# Nanobody replacements against a bacterial thioredoxin-like fold protein

The target, a bacterial thioredoxin-like fold domain-containing protein: MNVRIIATRGCSHRHNLERELKDLAIVYEVLFVEDHPEIVQRYNIRHSPNLVVDEEVVFRRQPTEDELRALFKSN

The starting nanobody (VHH): EVQLVESGGGLVQPGGSLTLSCAASGFLSNNTQRAWYRQAPGKKRELVAFITPLRSNYWMDSVKGRFTISRDNAKNSVYLQMNSLRAEDTAVYYCAADEILDRPASWGQGTLVTVSS

Co-folded model of the target and the binder:
């Protein structure tokens, strides 16, 4: 399972998403649109943050705790 | 403006099955996640399952193996097949669409499912 956060550097909500993924023990990377402008067109990025799982943008917003549990764990 | 309409609820016995449908009227992008939630009496609305635009589907543990979510983009519709129903599945079921980040998620008005002997 490949997990990425795509965000702008000024996005404050990205830090909360990182904390939630760390609490779930999920290995992830952060890609900033400022560093990787090609990803904006590739993933049709319009807002921040975005959660990408196995090359699909699963959320184009901050997901809820329940959505993250359904995505990564069902316990 | 998008309106979501749930249907297919009813009274069933434990172990029975129902199929819920949710049709969207108005424009709803195929790049939108669709979800089912439920609210039992005296409880908070809880996520049941969601399906991505590429048809990856995810479930809460309480329904895993019993419920199946699917979508038909040509009909602007999402479905919840519920099998092996239990009394604890009794709730009002709502569909939802996650359209745009700068607007609230769209909700339907709900359809009641009652599982009782």
């Amino acid at each position: 399972m490949n997990v990425r956060i795509i965000a702008t550097r000024g996005c404050s909500h990205r830090h909360n998403l990182e904390r939630e993924l760390k609490d779930l023990a999920i290995v992830y990377e952060v890609l900033f649109v400022e560093d990787h402008p090609e990803i904006v067109q590739r993933y049709n990025i319009r807002h921040s943050p975005n959660l990408v799982v196995d090359e699909e943008v699963v959320f184009r917003r901050q997901p809820t705790e329940d959505e993250l549990r359904a995505l990564f764990k069902s316990n | 403006e998008v309106q979501l309409v749930e249907s297919g609820g009813g009274l069933v016995q434990p172990g029975g099955s129902l199929t819920l449908s949710c049709a969207a009227s108005g424009f709803l992008s195929n790049n939108t996640q669709r979800a089912w939630y439920r609210q039992a009496p005296g409880k908070k609305r809880e996520l049941v399952a969601f399906i991505t635009p590429l048809r990856s589907n995810y479930w809460m543990d309480s329904v895993k193996g019993r419920f199946t979510i699917s979508r038909d983009n040509a009909k602007n519709s999402v479905y919840l097949q519920m099998n092996s129903l239990r009394a604890e599945d009794t709730a009002v079921y709502y569909c939802a669409a996650d359209e745009i980040l700068d607007r609230p998620a769209s909700w339907g008005q709900g359809t009641l499912v009652t599982v009782s002997s």

The site spans three parts of the target: a strand running from acidic E56 through nonpolar V57, V58 and F59; a helix bearing D66, E67, A70 and L71; and loops carrying R46, H47, R60, R61, S74 and N75. The binder's CDR1 and CDR2 meet the strand, CDR2 and the framework cover the helix, and CDR3 faces the basic loops. Numbering is sequential along each chain.

All structures and binding changes here are computed predictions, with nothing measured at the bench. Each candidate is built on and compared with the reference, the best design so far.

## Candidate 1: L54->K and L101->G

In CDR2, L54 rests against target E56 and hydrogen-bonds to it through the backbone. In CDR3, L101 lies on target H47. The pair scores far above the starting design and becomes the reference.

K54 keeps leucine's contacts, while G101 only grazes target H47. Binder Y58 and W59 gain packing against target S74, and binder E99 against target R61. A positive charge beside the acidic strand residue plausibly helps, though neither replacement is isolated.

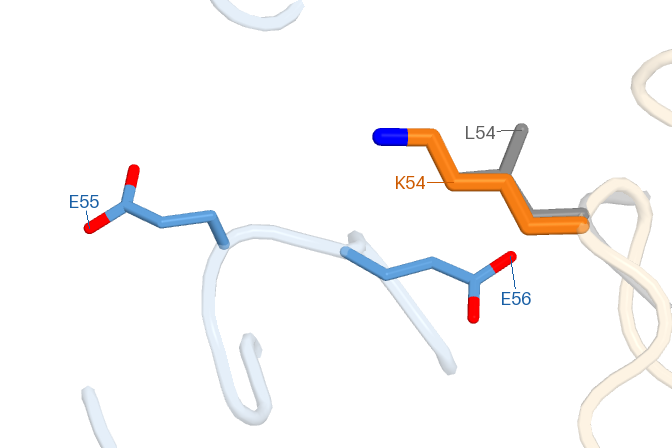
L54->K beside target E55 and E56, with the old side chain gray, the new one orange and target residues blue. Each close-up shows one of several predicted models, with close polar atoms joined by dashes; only those that persist from model to model count as bonds in the text.

## Candidate 2: W59->F

W59 in CDR2 has packing and a backbone hydrogen bond with target S74. Phenylalanine scores below the reference, so tryptophan stays.

The smaller ring loses those contacts and just brushes target A70. Binder M60 also leaves the helix, and binder Y58 leaves target S74, suggesting that tryptophan helps seat this edge.

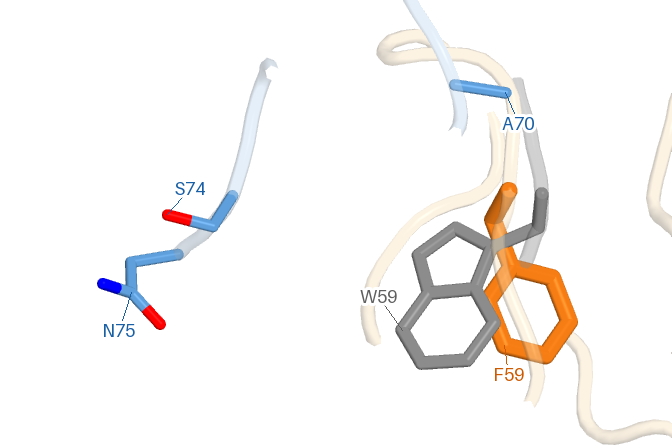
W59->F with target A70, S74 and N75.

## Candidate 3: F50->M and Y58->G

Both CDR2 rings cover the helix: F50 touches target F59, E67 and A70, and Y58 touches target A70, L71 and S74. This candidate scores far below the reference and is dropped.

No reliable binding arrangement emerges. Stripping aromatic surface from the nonpolar patch is a likely cause, with each replacement's share unknown.

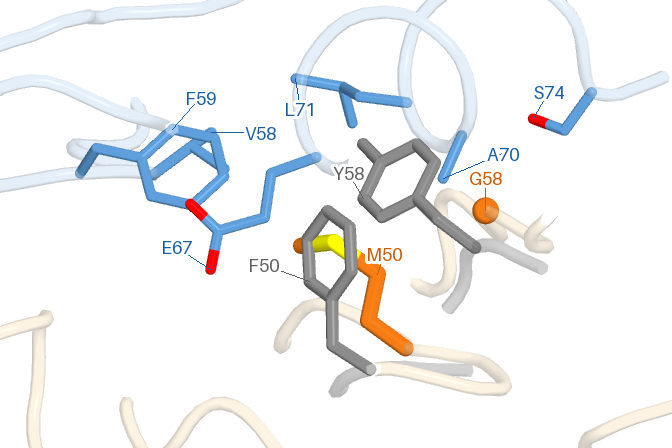
F50->M and Y58->G among target V58, F59, E67, A70, L71 and S74.

## Candidate 4: S56->D and Y58->R

S56 in CDR2 skims target E56, while Y58 lies across target A70, L71 and S74. The reference scores far above this pair and stands.

The binder's placement becomes uncertain. Aspartate may be repelled by target E56, and arginine may be a poor match for the helix's nonpolar face.

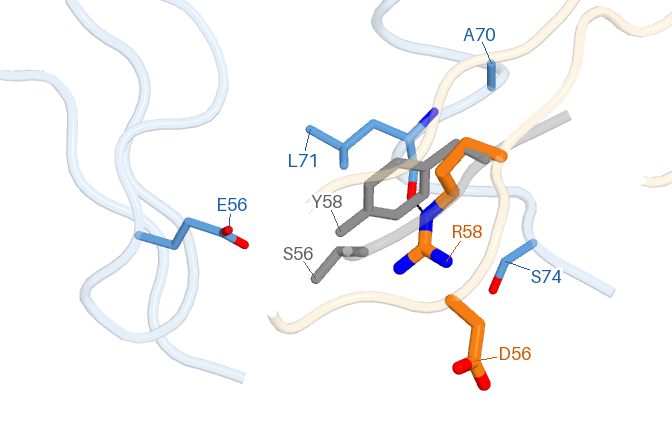
S56->D and Y58->R near target E56, A70, L71 and S74.

## Candidate 5: Q33->I

Q33 in CDR1 hydrogen-bonds to the backbone of target V58. Isoleucine scores above the reference and is carried forward.

I33 trades that bond for packing against target V58 and F59, whose hydrophobic side chains probably suit a branched hydrocarbon. Binder N31 gains a backbone hydrogen bond to target R60, and framework K64 reaches target S74. The packing that binder Y58, W59 and E99 gained in candidate 1 disappears.

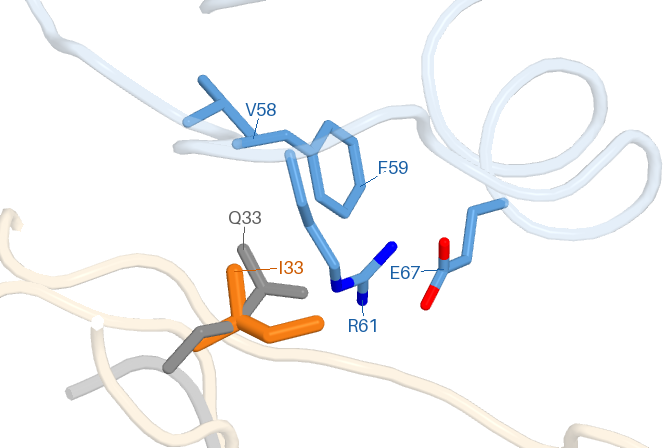
Q33->I with target V58, F59, R61 and E67.

## Candidate 6: K54->Y

Binder K54 lies against target E56 and bonds to it through the backbone. With tyrosine, the design scores far below the reference, and lysine stays.

The complex cannot be modelled with confidence. Since uncharged leucine holds these contacts at the start, the ring's rigid bulk may matter as well as the lost charge.

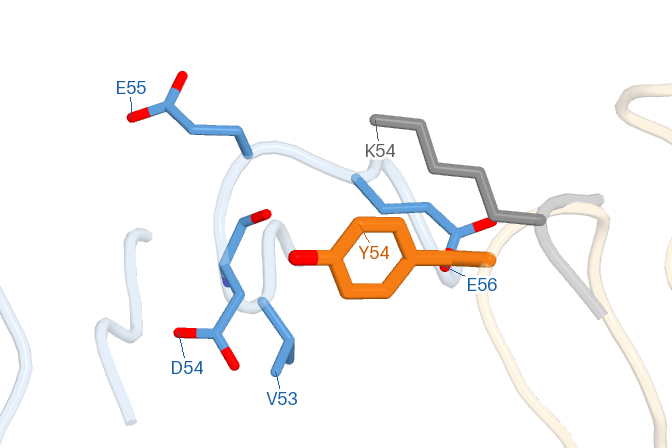
K54->Y laid onto the reference pose, near target V53, D54, E55 and E56.

## Candidate 7: K54->D

The same lysine beside target E56 now has its charge reversed. Aspartate scores far below the reference and is set aside.

The binder adopts a different pose, with the new carboxylate near the like charge of target E34. Repulsion from target E56 probably disfavors the original arrangement.

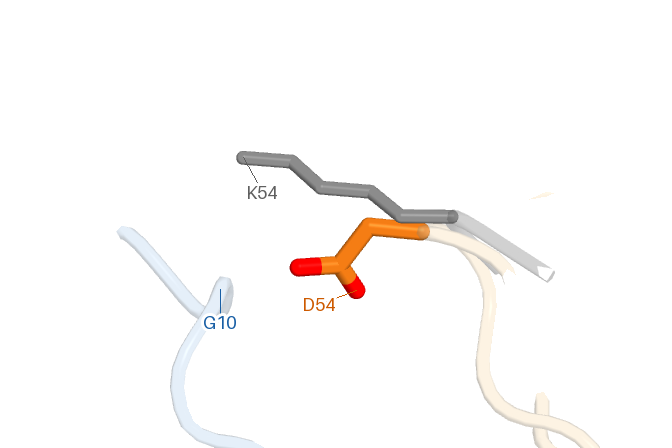
K54->D near target G10, with the earlier binder laid onto the new pose.

## Candidate 8: P53->V and I100->L

P53 in CDR2 lightly touches target E56 and V57, as I100 in CDR3 does target H47. Together the replacements score far below the reference, and neither is kept.

Binder V53 makes a backbone hydrogen bond to target E56, but L100 finds no lasting partner. Binder N31 loses its bond to target R60, and binder K64 its packing on target S74. Proline may help shape CDR2, although the pair leaves that open.

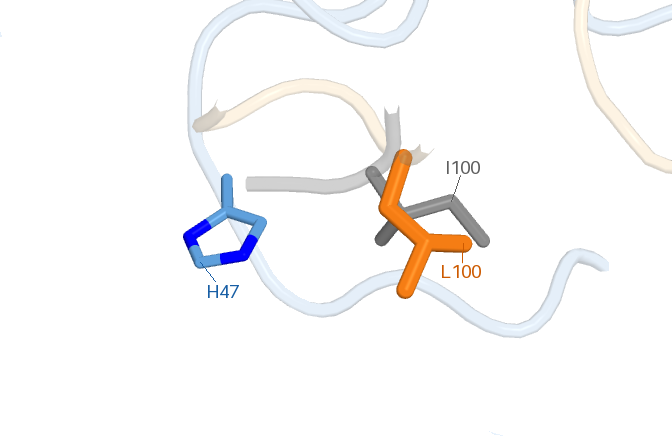
I100->L beside target H47.

## Candidate 9: K54->R and Y58->W

Binder K54 contacts target E56, and binder Y58 covers target A70 and L71. Both replacements enlarge the side chain while keeping its class. The result scores far below the reference, which holds.

No dependable pose is found. Either larger group might crowd its site, so similar chemistry does not ensure a similar fit.

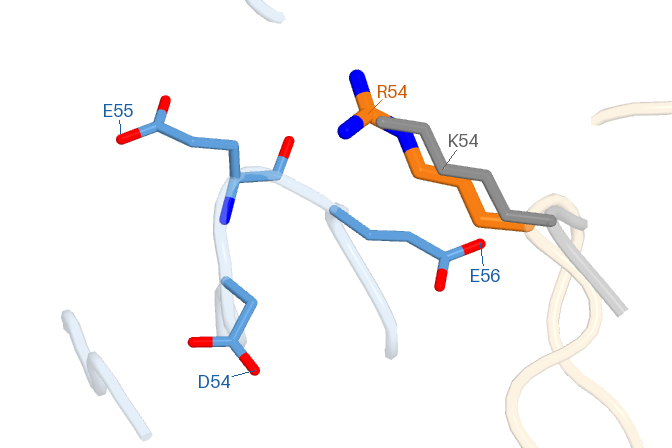
K54->R laid onto the reference pose, near target D54, E55 and E56.

## Candidate 10: S56->R and I100->D

Binder S56 and I100 make only glancing contact, with target E56 and H47 respectively. This pair scores above the reference and takes its place.

D100 forms a salt bridge with target R46, while binder R56 sits loosely by target V53, D54 and E56. The bridge is the most visible explanation, but both new charges complement their surroundings and either may contribute.

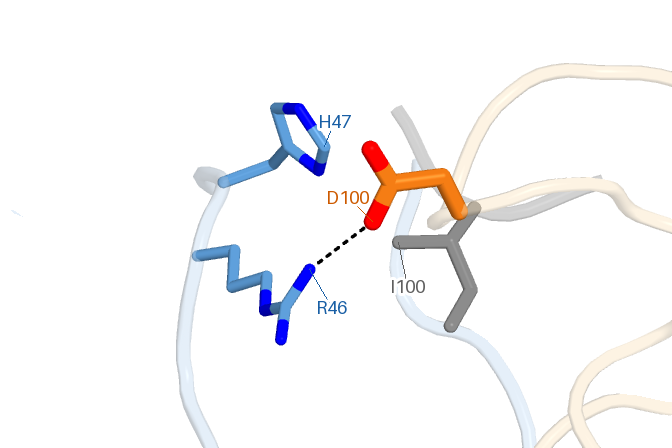
I100->D with target R46 and H47.

## Candidate 11: D98->G

D98 in CDR3 forms a salt bridge with target R61. Glycine scores below the reference, so aspartate remains.

G98 has no persistent contact with the target. The lost charge pair likely explains the decline, perhaps along with a more flexible loop.

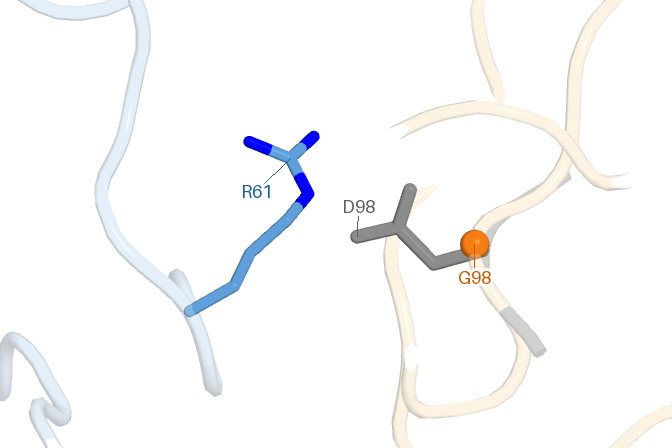
D98->G beside target R61.

## Candidate 12: F50->E and D100->R

Binder F50 rests on target F59, E67 and A70, and D100 pairs with target R46. Scoring far below the reference, the candidate is discarded.

Its binding mode is unresolved. Each replacement would bring like charges together, glutamate by target E67 and arginine by target R46, and the first also removes aromatic packing.

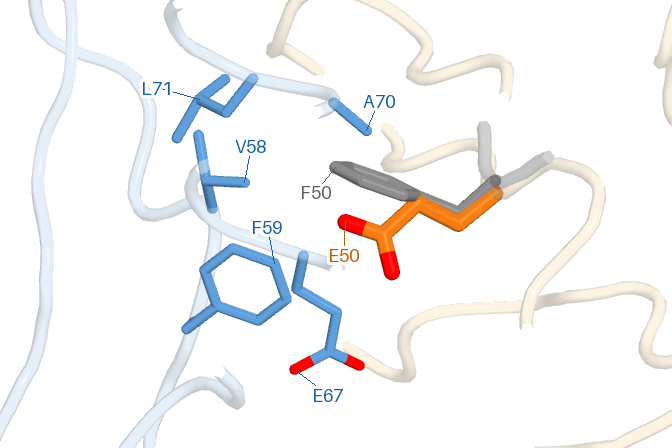
F50->E laid onto the reference pose, among target V58, F59, E67, A70 and L71.

## Candidate 13: Y58->P

Binder Y58 now touches target A70, L71 and N75. Proline scores far below the reference and is not retained.

P58 still meets the helix but misses target N75. Binder N31, I33 and F50 lose contacts with target R60, V58 and A70 respectively. Gains elsewhere, including a salt bridge from binder R56 to target D54, do not compensate. Tyrosine's reach may keep the wider interface aligned.

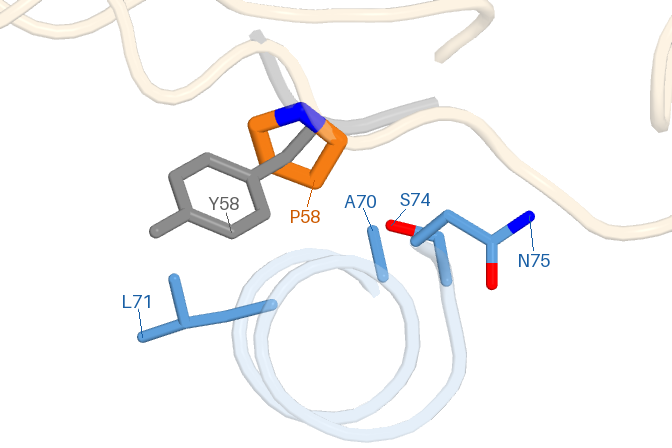
Y58->P with target A70, L71, S74 and N75.

## Candidate 14: Y58->N

A small amide replaces the same ring over target A70, L71 and N75. It scores far below the reference, leaving tyrosine in place.

N58 keeps only the helix contacts, and binder N31 and I33 again lose target R60 and V58. Salt bridges form from binder R56 to target D54 and from binder D102 to target R46. The resemblance to proline points to the missing ring more than to a backbone effect.

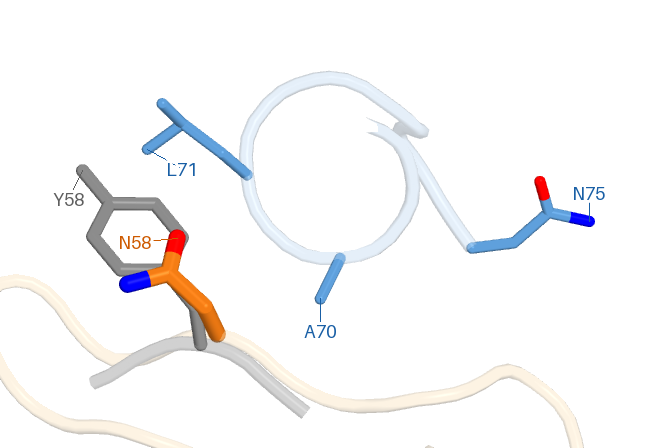
Y58->N with target A70, L71 and N75.

## Candidate 15: R56->I and W59->R

Binder R56 hovers by target V53, D54 and E56, and W59 leans on target N75. The combination scores below the reference and is dropped.

I56 scarcely reaches target E56, while binder R59 makes a backbone hydrogen bond to target S74. Losing tryptophan's packing, or the positive charge near the acidic patch, may outweigh that bond.

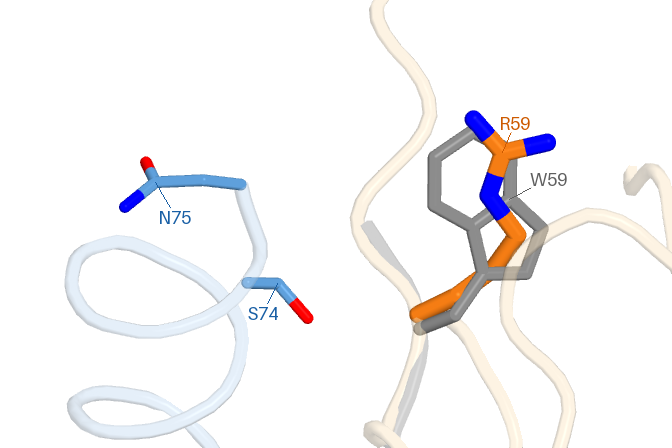
W59->R beside target S74 and N75.

## Candidate 16: N31->Q and D100->S

N31 in CDR1 has a backbone hydrogen bond to target R60, and D100 bridges to target R46. The reference scores above this candidate and is kept.

Q31 preserves the backbone bond, whereas S100 exchanges the salt bridge for a hydrogen bond to target H47. That exchange seems the likelier cost, though it is not tested alone.

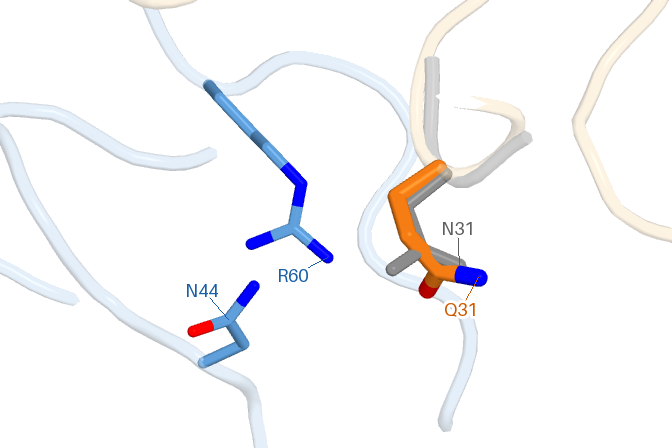
N31->Q with target N44 and R60.

## Candidate 17: F50->L and R103->Y

Binder F50 contacts target F59, E67 and A70, and R103 in CDR3 lies along target R61. These replacements score below the reference, and neither goes forward.

Y103 still meets target R61. L50 touches target E67 and L71 but gives up target F59 and A70, suggesting that leucine spans strand and helix less well. An effect of Y103 remains possible.

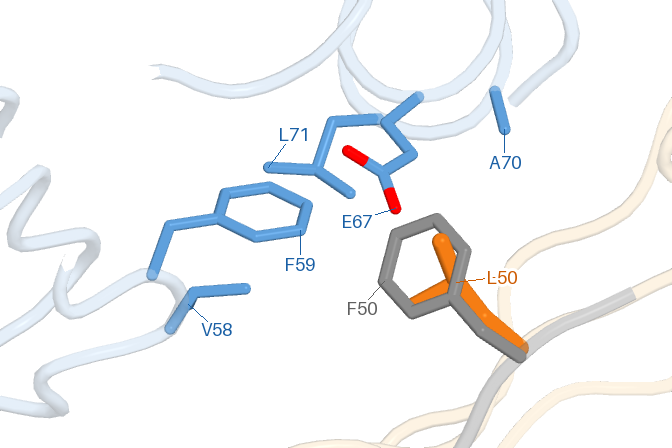
F50->L among target V58, F59, E67, A70 and L71.

## Candidate 18: T52->Y and K54->Y

T52 in CDR2 hydrogen-bonds to target E56 and nestles against target E56 and V58. Binder K54 engages the same glutamate. The two tyrosines score far below the reference and are rejected.

No trustworthy pose results. K54->Y does this by itself in candidate 6, so little can be inferred about T52->Y.

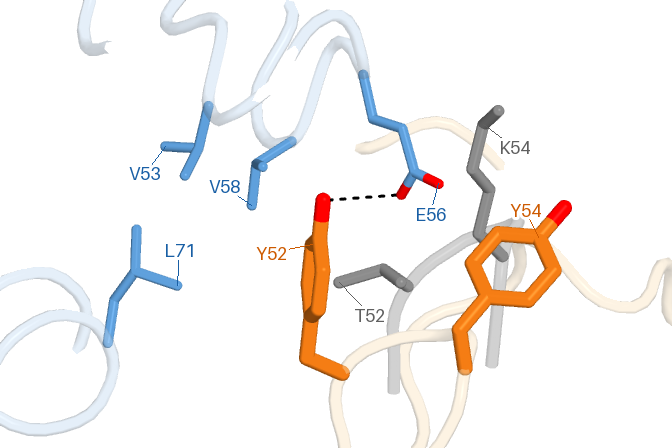
T52->Y and K54->Y near target V53, E56, V58 and L71.

## Candidate 19: P53->N and W59->Y

Binder P53 grazes target E56 and V57, and W59 rests against target N75. This design scores far below the reference, which is unchanged.

N53 and Y59 make only faint contact, with target E56 and A70 respectively. Binder R56 bonds to the backbone of target D54, but binder N31 loses target R60, and binder D98 approaches the like charge of target E67. A looser CDR2 or the smaller ring could shift the fit.

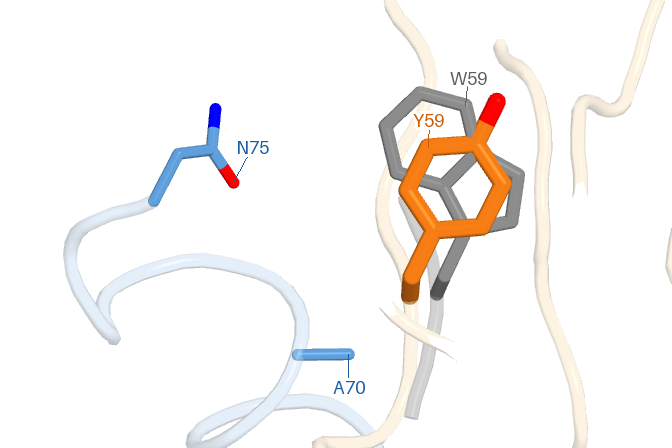
W59->Y with target A70 and N75.

## The resulting design

Candidate 10 is the best overall and scores far above the start. It carries Q33->I, L54->K, S56->R, I100->D and L101->G.

Its sequence: EVQLVESGGGLVQPGGSLTLSCAASGFLSNNTIRAWYRQAPGKKRELVAFITPKRRNYWMDSVKGRFTISRDNAKNSVYLQMNSLRAEDTAVYYCAADEDGDRPASWGQGTLVTVSS

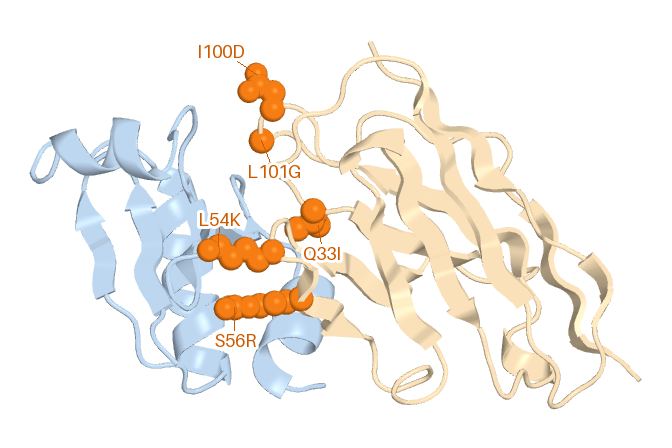
The whole final complex, with the target pale blue, the binder pale orange and side chains that differ from the start as orange spheres.

## What this target wants from a binder

The predictions favor a hydrophobic center: binder I33 on target V58 and F59, binder F50 spanning strand and helix, and binder Y58 over target A70 and L71. Single replacements support I33 and Y58, while the evidence for F50 comes from pairs. Framework L47 and M60 extend the helix coverage. Tryptophan is preferred at binder position 59, where it joins framework D61 and K64 along target S74 and N75.

Around this center, the predictions favor complementary charges. Binder T52 and K54 offer a small hydroxyl and a flexible positive side chain near target E56. In CDR3, D98 and D100 pair with target R61 and R46.

Predicted binding suffers with an acid or tyrosine at binder position 54, a small residue at 58, or loss of the carboxylate at 98. Paired replacements also argue against changing binder P53 or putting like charges opposite target E67 and R46. In these models, extra salt bridges at the rim do not make up for lost aromatic packing at the center.